User: The target is a Halarchaeum protein, the transcription regulator PadR N-terminal domain-containing protein: MTEPTDAGRGARTTLDESASDKLAHLTAFQRDLLHALDRCGPSKGLTVKRAVGEYYGEEVNHGRLYPNLDALADAGLIAKREVDGRTNEYELTERGRRALRARREWTASGGASA

The starting nanobody, numbered sequentially along its chain, is: QVQLQESGGGLVQAGGSLRLSCAASGGISSIDFMAWFRQAPGKAREFAAGISTRGGSTDYEDSVKGRFTISRDNAKNTMYLQMNSLKPEDTAVYYCAAFVLLSGGGFDDGRYKTYWGKGTQVTVSS

Predicted structure:
Amino acid sequence: MTEPTDAGRGARTTLDESASDKLAHLTAFQRDLLHALDRCGPSKGLTVKRAVGEYYGEEVNHGRLYPNLDALADAGLIAKREVDGRTNEYELTERGRRALRARREWTASGGASA
Amino acid sequence: QVQLQESGGGLVQAGGSLRLSCAASGGISSIDFMAWFRQAPGKAREFAAGISTRGGSTDYEDSVKGRFTISRDNAKNTMYLQMNSLKPEDTAVYYCAAFVLLSGGGFDDGRYKTYWGKGTQVTVSS
Repeated sequence: MTEPTDAGRGARTTLDESASDKLAHLTAFQRDLLHALDRCGPSKGLTVKRAVGEYYGEEVNHGRLYPNLDALADAGLIAKREVDGRTNEYELTERGRRALRARREWTASGGASA
Repeated sequence: QVQLQESGGGLVQAGGSLRLSCAASGGISSIDFMAWFRQAPGKAREFAAGISTRGGSTDYEDSVKGRFTISRDNAKNTMYLQMNSLKPEDTAVYYCAAFVLLSGGGFDDGRYKTYWGKGTQVTVSS
């Protein structure tokens, strides 16, 4: 008779399941932007643009990039801050970091389920 | 300061068409770029289409390419979204956004502000 193994999994994932659902509704481009910010830390748009462009192997159009960064900020997954009262900088929020962690755990746990 | 007013939303059957309008007012001379976003129930607000106020260059999210056409009337400071071949998946609140450049830099320097309209509902029935 196997012991119930759900207690640890349930406790570990209780709050983060809502955050994981937030990423399920994003486009692939938006998820890639989150990963770029995770790698870069707090950044101006140029830094994010270069990071995503390197990943795609092609230049990212600013008319696509900046509206999508604003959409992620509106969703509460990144923060758009005015540095010096004039210059926008982007950073993952704690909610955004938790959501990325939950997604990483979700993708990794698929191989561990038994 | 910039004010955006959307109109033209409503209920339409699948395969039908709607035209959305977004009128801009209130200190609008520095708007560089305007866009339509949409938000379906339970989803994040997503970019759908954008247009530069100079030169009229356009960009579209893949899911709407070939079906939606964005345009702008500079004399009226009004942006339009012609939506054809509508699908139930297009059901969303559609938001107008204006991207205003600040002096001393550009988008890559982070020197811009975004203004949002209140949204207009589009419902596509099957």

All structures and binding effects here are computed, not measured.

What is the predicted effect on binding of tryptophan in place of the binder's Asp59 and tyrosine in place of its Arg111?

Expert: Neutral, so the starting design remains the running best. In CDR2, Trp59 rests against target Asn61, which aspartate only grazed. In CDR3, Tyr111 removes a positive charge beside target Arg86 and adds packing with target Glu82 and Asn88. Losses elsewhere, including binder Tyr112's hydrogen bond to target Asp70, may offset this.

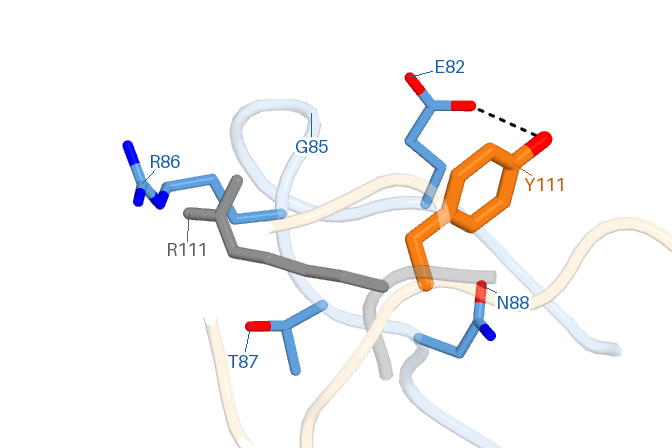
Tyrosine in place of Arg111 near target Glu82, Arg86 and Asn88, with the old side chain gray, the new one orange and target residues blue. The close-ups each come from a single predicted structure, whose polar contacts are dashed; some don't hold up in repeat predictions, and the text doesn't count them.

User: Relative to the running best, is a variant with glutamine in place of Phe33 predicted to bind more tightly or more loosely?

Expert: More loosely. This CDR1 ring lies against target Gly63, where the lack of a side chain exposes the helix surface. Flexible, polar glutamine may cover it less well, but the variant has no reliable pose to show this.

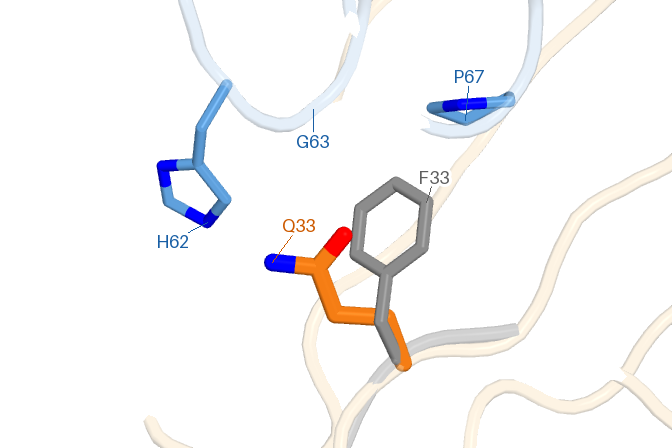
Glutamine in place of Phe33, overlaid on the earlier pose, with target His62, Gly63 and Pro67.

User: Rate aspartate in place of Gly110, with asparagine in place of Arg111.

Expert: Neutral, by prediction. Gly110's backbone hydrogen bonds to target Asn88 disappear, as does binder Asp108's salt bridge to target Lys49. Asn111 still touches target Arg86, now without charge repulsion, which may compensate.

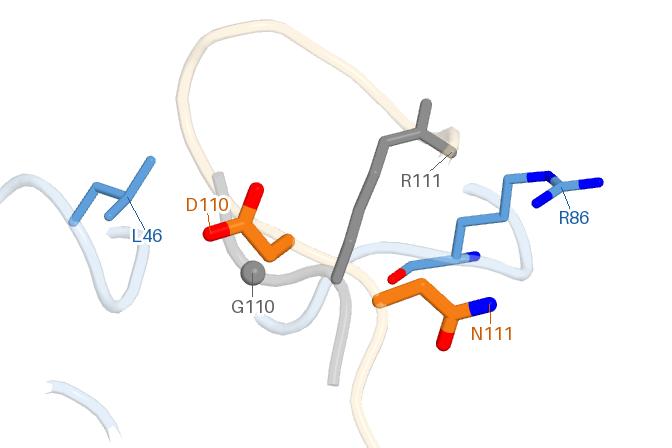
Aspartate and asparagine in place of Gly110 and Arg111, with target Leu46 and Arg86 and the old binder overlaid on the new pose.

User: Does a variant with asparagine in place of Asp59 and proline in place of Leu102 lose or gain affinity?

Expert: It is predicted to lose affinity. Asp59 only brushes target Asn61, Gly63 and Arg64, and Leu102 in CDR3 has no consistent partner. The variant cannot be placed confidently, so contacts leave the loss unexplained.

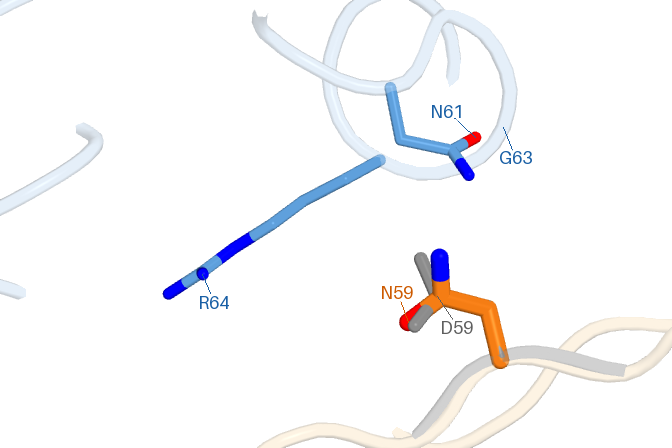
Asparagine in place of Asp59, overlaid on the earlier pose, with target Asn61, Gly63 and Arg64.

User: What is the computed effect of glutamine in place of Leu102 and lysine in place of Asp108?

Expert: Neutral. Position 102 still has no steady partner. Reversing the charge at 108 in CDR3 gives up a salt bridge to target Lys49 and a hydrogen bond to target Tyr66. Those may be dispensable, or balanced by new packing such as binder Phe33 against target His62.

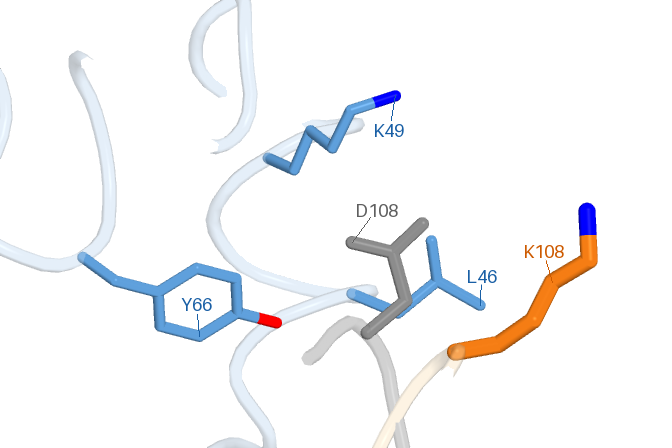
Lysine in place of Asp108, with target Leu46, Lys49 and Tyr66.

User: Is binding tighter or looser with tyrosine in place of Phe33 and glycine in place of Ser103?

Expert: Neither; predicted affinity roughly matches the running best. Tyr33 keeps an aromatic ring on target Gly63 and also reaches Asn61, while position 103 in CDR3 makes no lasting contact either way. The pose shifts, and binder Glu61 loses its salt bridge to target Arg64.

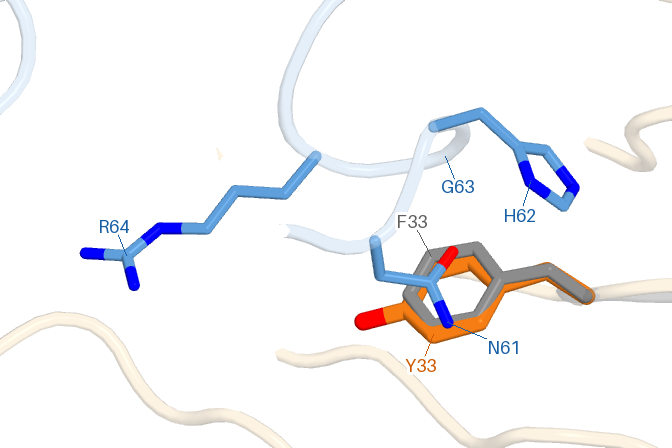
Tyrosine in place of Phe33, with target Asn61 through Arg64 and the old binder overlaid on the new pose.

User: Rate histidine in place of Tyr112, with lysine in place of Thr114.

Expert: Harmful, the prediction suggests. In CDR3, Tyr112 lies against target Tyr66 and hydrogen-bonds to target Asp70 and Tyr90, while Thr114 also bonds to that aspartate. Disturbing this network is a plausible cause, though no dependable pose emerges.

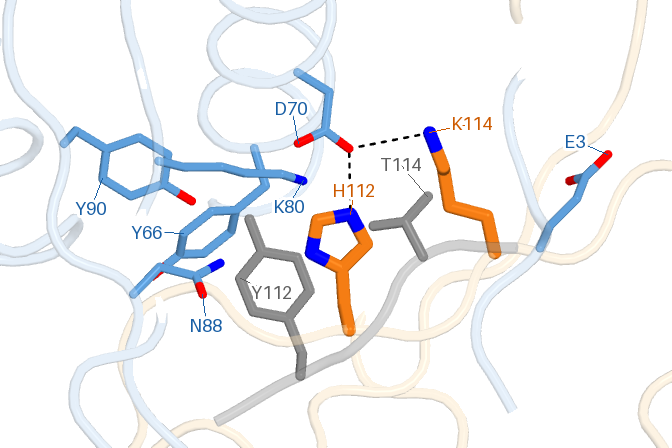
Histidine and lysine in place of Tyr112 and Thr114, with target Tyr66, Asp70 and Tyr90.

User: Is affinity lost or gained with glutamate in place of Asp59 and arginine in place of Phe99?

Expert: Predicted affinity is lost. Phe99 in CDR3 sits on target Pro67, a nonpolar surface that probably suits a charged side chain poorly. The variant's placement is uncertain, however, and lengthening the lightly engaged Asp59 could also matter.

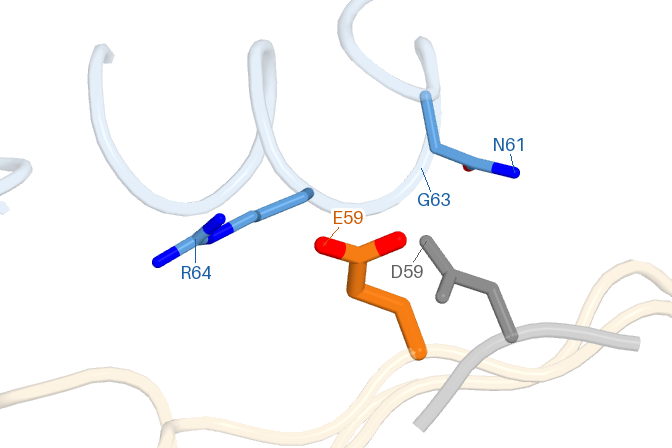
Glutamate in place of Asp59, with target Asn61, Gly63 and Arg64.

User: What is the predicted effect of arginine in place of Phe33 and serine in place of Asp59?

Expert: Negative. The variant trades the ring on target Gly63 for a positive charge and removes a negative one near target Arg64. That may be electrostatically unfavorable, but there is no trustworthy pose to check.

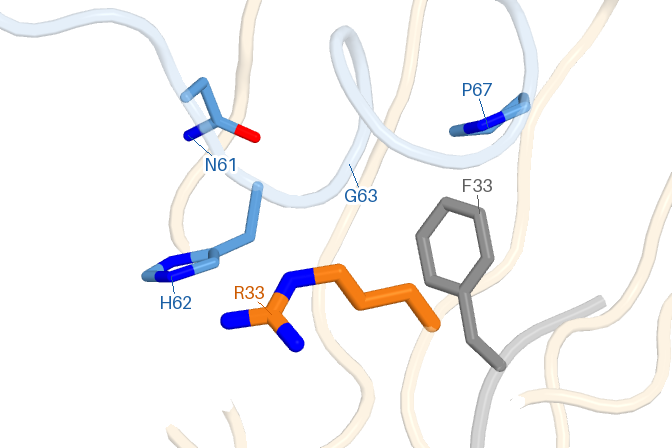
Arginine in place of Phe33, with target Asn61, His62, Gly63 and Pro67.

User: Is a variant with lysine in place of Tyr112 and histidine in place of Thr114 a tighter or a looser binder?

Expert: Looser, as modelled. Both residues that hydrogen-bond to target Asp70 are again replaced, and the ring against target Tyr66 is gone. The new contacts are unresolved, and neither substitution can be blamed alone.

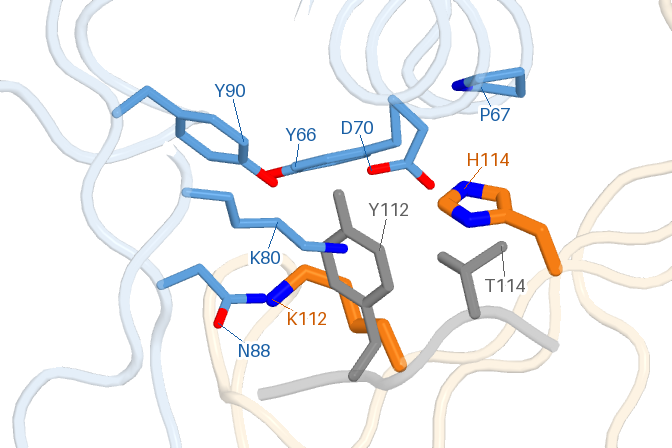
Lysine and histidine in place of Tyr112 and Thr114, with target Tyr66, Asp70 and Tyr90.

User: Rate leucine in place of Phe99.

Expert: Strongly beneficial, by prediction, and this variant becomes the running best. Where phenylalanine met only target Pro67, leucine nestles against His62, Gly63, Tyr66 and Pro67. Its smaller, branched side chain probably fits these helical turns better than a flat ring. The pose shifts: binder Phe107 leaves target His62 and Tyr66, while binder Arg111 gains packing with target Glu82 and Asn88.

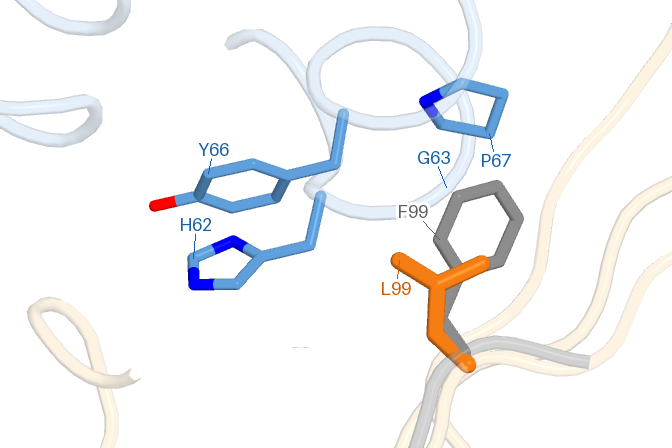
Leucine in place of Phe99, with target His62, Gly63, Tyr66 and Pro67 and the old binder overlaid on the new pose.

User: Does a variant with methionine in place of Phe33 and asparagine in place of Ser103 lose or gain affinity?

Expert: It loses a great deal of predicted affinity. Met33 keeps the ring's current contacts with target Asn61 and His62 and adds Gly63. Asn103 keeps serine's hydrogen bond to the target's Gly85 backbone and adds one to Arg86. These contacts do not explain the drop; touching more of the target need not help.

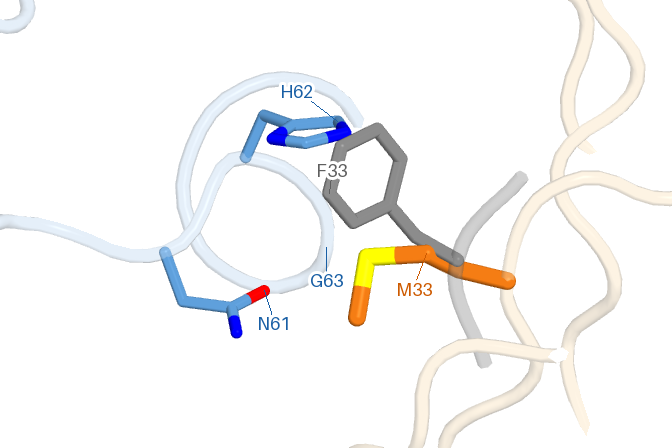
Methionine in place of Phe33, with target Asn61, His62 and Gly63.

User: What is the modelled effect of prolines in place of both Leu99 and Gly105?

Expert: Negative. Pro99 retains target Pro67 but loses His62, Gly63 and Tyr66, and Pro105 in CDR3 gives up a faint contact with target Arg86. Reduced helix coverage is a likely reason, though either proline could also constrain the loop unfavorably.

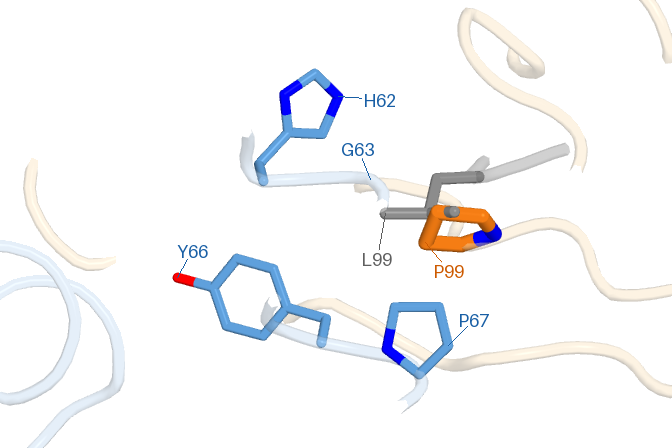
Proline in place of Leu99, with target His62, Gly63, Tyr66 and Pro67.

User: Is binding tighter or looser with serine in place of Gly105 and phenylalanine in place of Tyr112?

Expert: Tighter, as predicted, and both join Leu99 in the running best. Ser105 hydrogen-bonds to the backbone of target Arg86, which glycine only skimmed. Phe112 keeps the packing against target His62 and Tyr66. Tyr112 had already lost its hydrogen bonds to the target, so its hydroxyl was probably expendable. Either substitution could supply the gain.

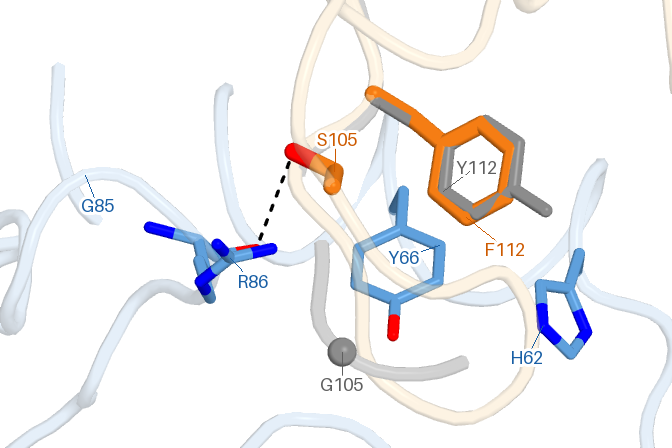
Phenylalanine and serine in place of Tyr112 and Gly105, with target His62, Tyr66, Gly85 and Arg86.

User: Rate aspartate in place of Phe33, with leucine in place of Thr58.

Expert: Beneficial, the prediction indicates, and both are carried forward. Phe33 was leaning on target His62, whereas Asp33 fits against His62 and Gly63 and hydrogen-bonds to their backbone. They begin a helix, where free amide groups often welcome a short, negative side chain. Leu58 in CDR2 just reaches target Asn61, where threonine had no steady contact.

Binder Asp32 and Ser57 also gain hydrogen bonds to target His62 and Asn61 respectively, while binder Ser105 loses its own. Asp33 looks the likelier contributor, but no variant isolates it.

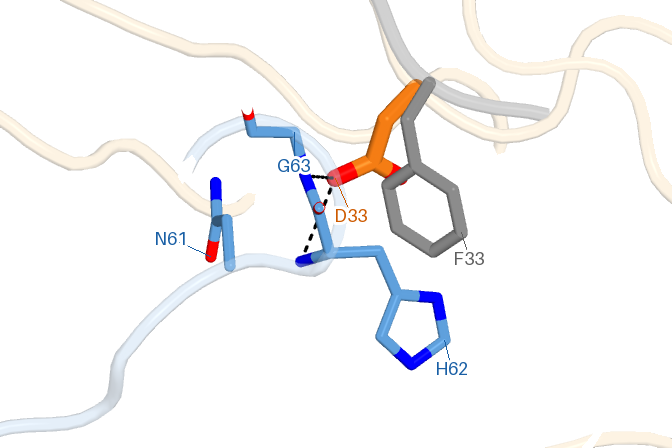
Aspartate in place of Phe33, with target Asn61, His62 and Gly63.

User: Is affinity lost or gained with threonine in place of Ser52 and glycine in place of Asp59?

Expert: Predicted affinity is lost, by a wide margin. Asp59 by now hydrogen-bonds to the target's Asn61 backbone and forms a salt bridge with its Arg64, and glycine does neither. Thr52, also in CDR2, loses serine's light touch on target Asn61. Hydrogen bonds from binder Asp32, Asp33 and Ser57 go too, suggesting an interdependent polar network.

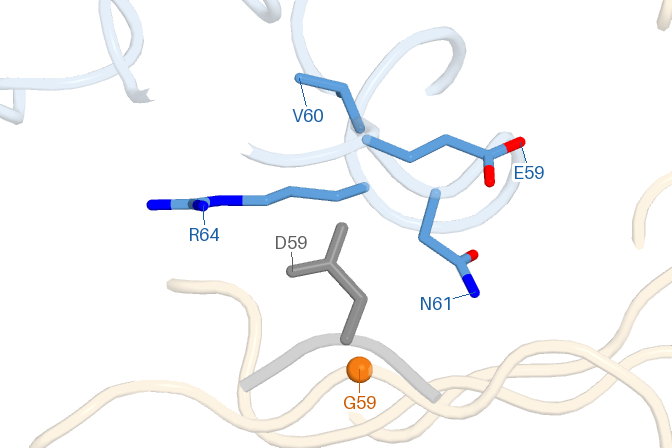
Glycine in place of the binder's Asp59, with target Glu59, Val60, Asn61 and Arg64.

User: What is the expected effect of tryptophan in place of Gly106?

Expert: Neutral, so the running best stands. This CDR3 position exchanges a backbone hydrogen bond with target Arg86 for one with target His62. Binder Ser103 picks up target Arg86 while binder Asp109 and Arg111 lose hydrogen bonds, so the changes may cancel.

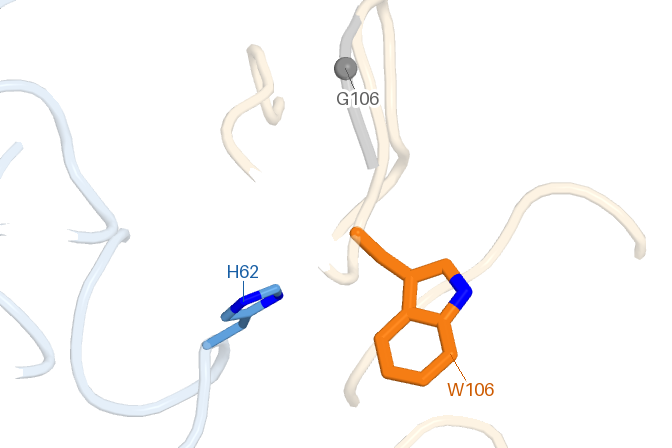
Tryptophan in place of Gly106, with target His62 and the old binder overlaid on the new pose.

User: Which design is best overall?

Expert: The one carrying Asp33, Leu58, Leu99, Ser105 and Phe112, which has a confidently modelled interface and is predicted to bind far better than the start: QVQLQESGGGLVQAGGSLRLSCAASGGISSIDDMAWFRQAPGKAREFAAGISTRGGSLDYEDSVKGRFTISRDNAKNTMYLQMNSLKPEDTAVYYCAALVLLSGSGFDDGRFKTYWGKGTQVTVSS

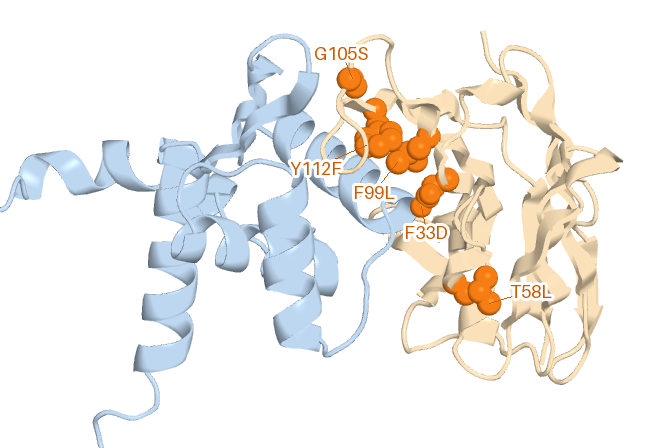
The final complex, with the target pale blue, the binder pale orange and side chains that differ from the start as orange spheres.

User: What does this target want from a binder?

Expert: The predictions favor close nonpolar packing on the target helix from His62 to Pro67. Leucine at binder position 99 is the clearest preference, since it brings a large gain alone. Around it sit an aromatic ring at 112 and the framework's Phe37, Phe47 and Trp116.

Near the helix's start, they favor short polar side chains: binder Asp32, Asp33, Ser57 and Asp59 bond to the target from Asn61 to Arg64. Further along the binder, Asp109 engages target Lys44 through Leu46 and Arg111 pairs with target Glu82, though this stretch of CDR3 tolerates several substitutions.

The predictions argue against glutamine at binder position 33. With less certainty, because the substitutions come in pairs, they also disfavor arginine or methionine at 33, arginine or proline at 99, histidine or lysine at 112 and 114, and glycine at 59. Judge each position in the current pose: Asp59 starts on the fringe of the modelled interface and ends within its polar network.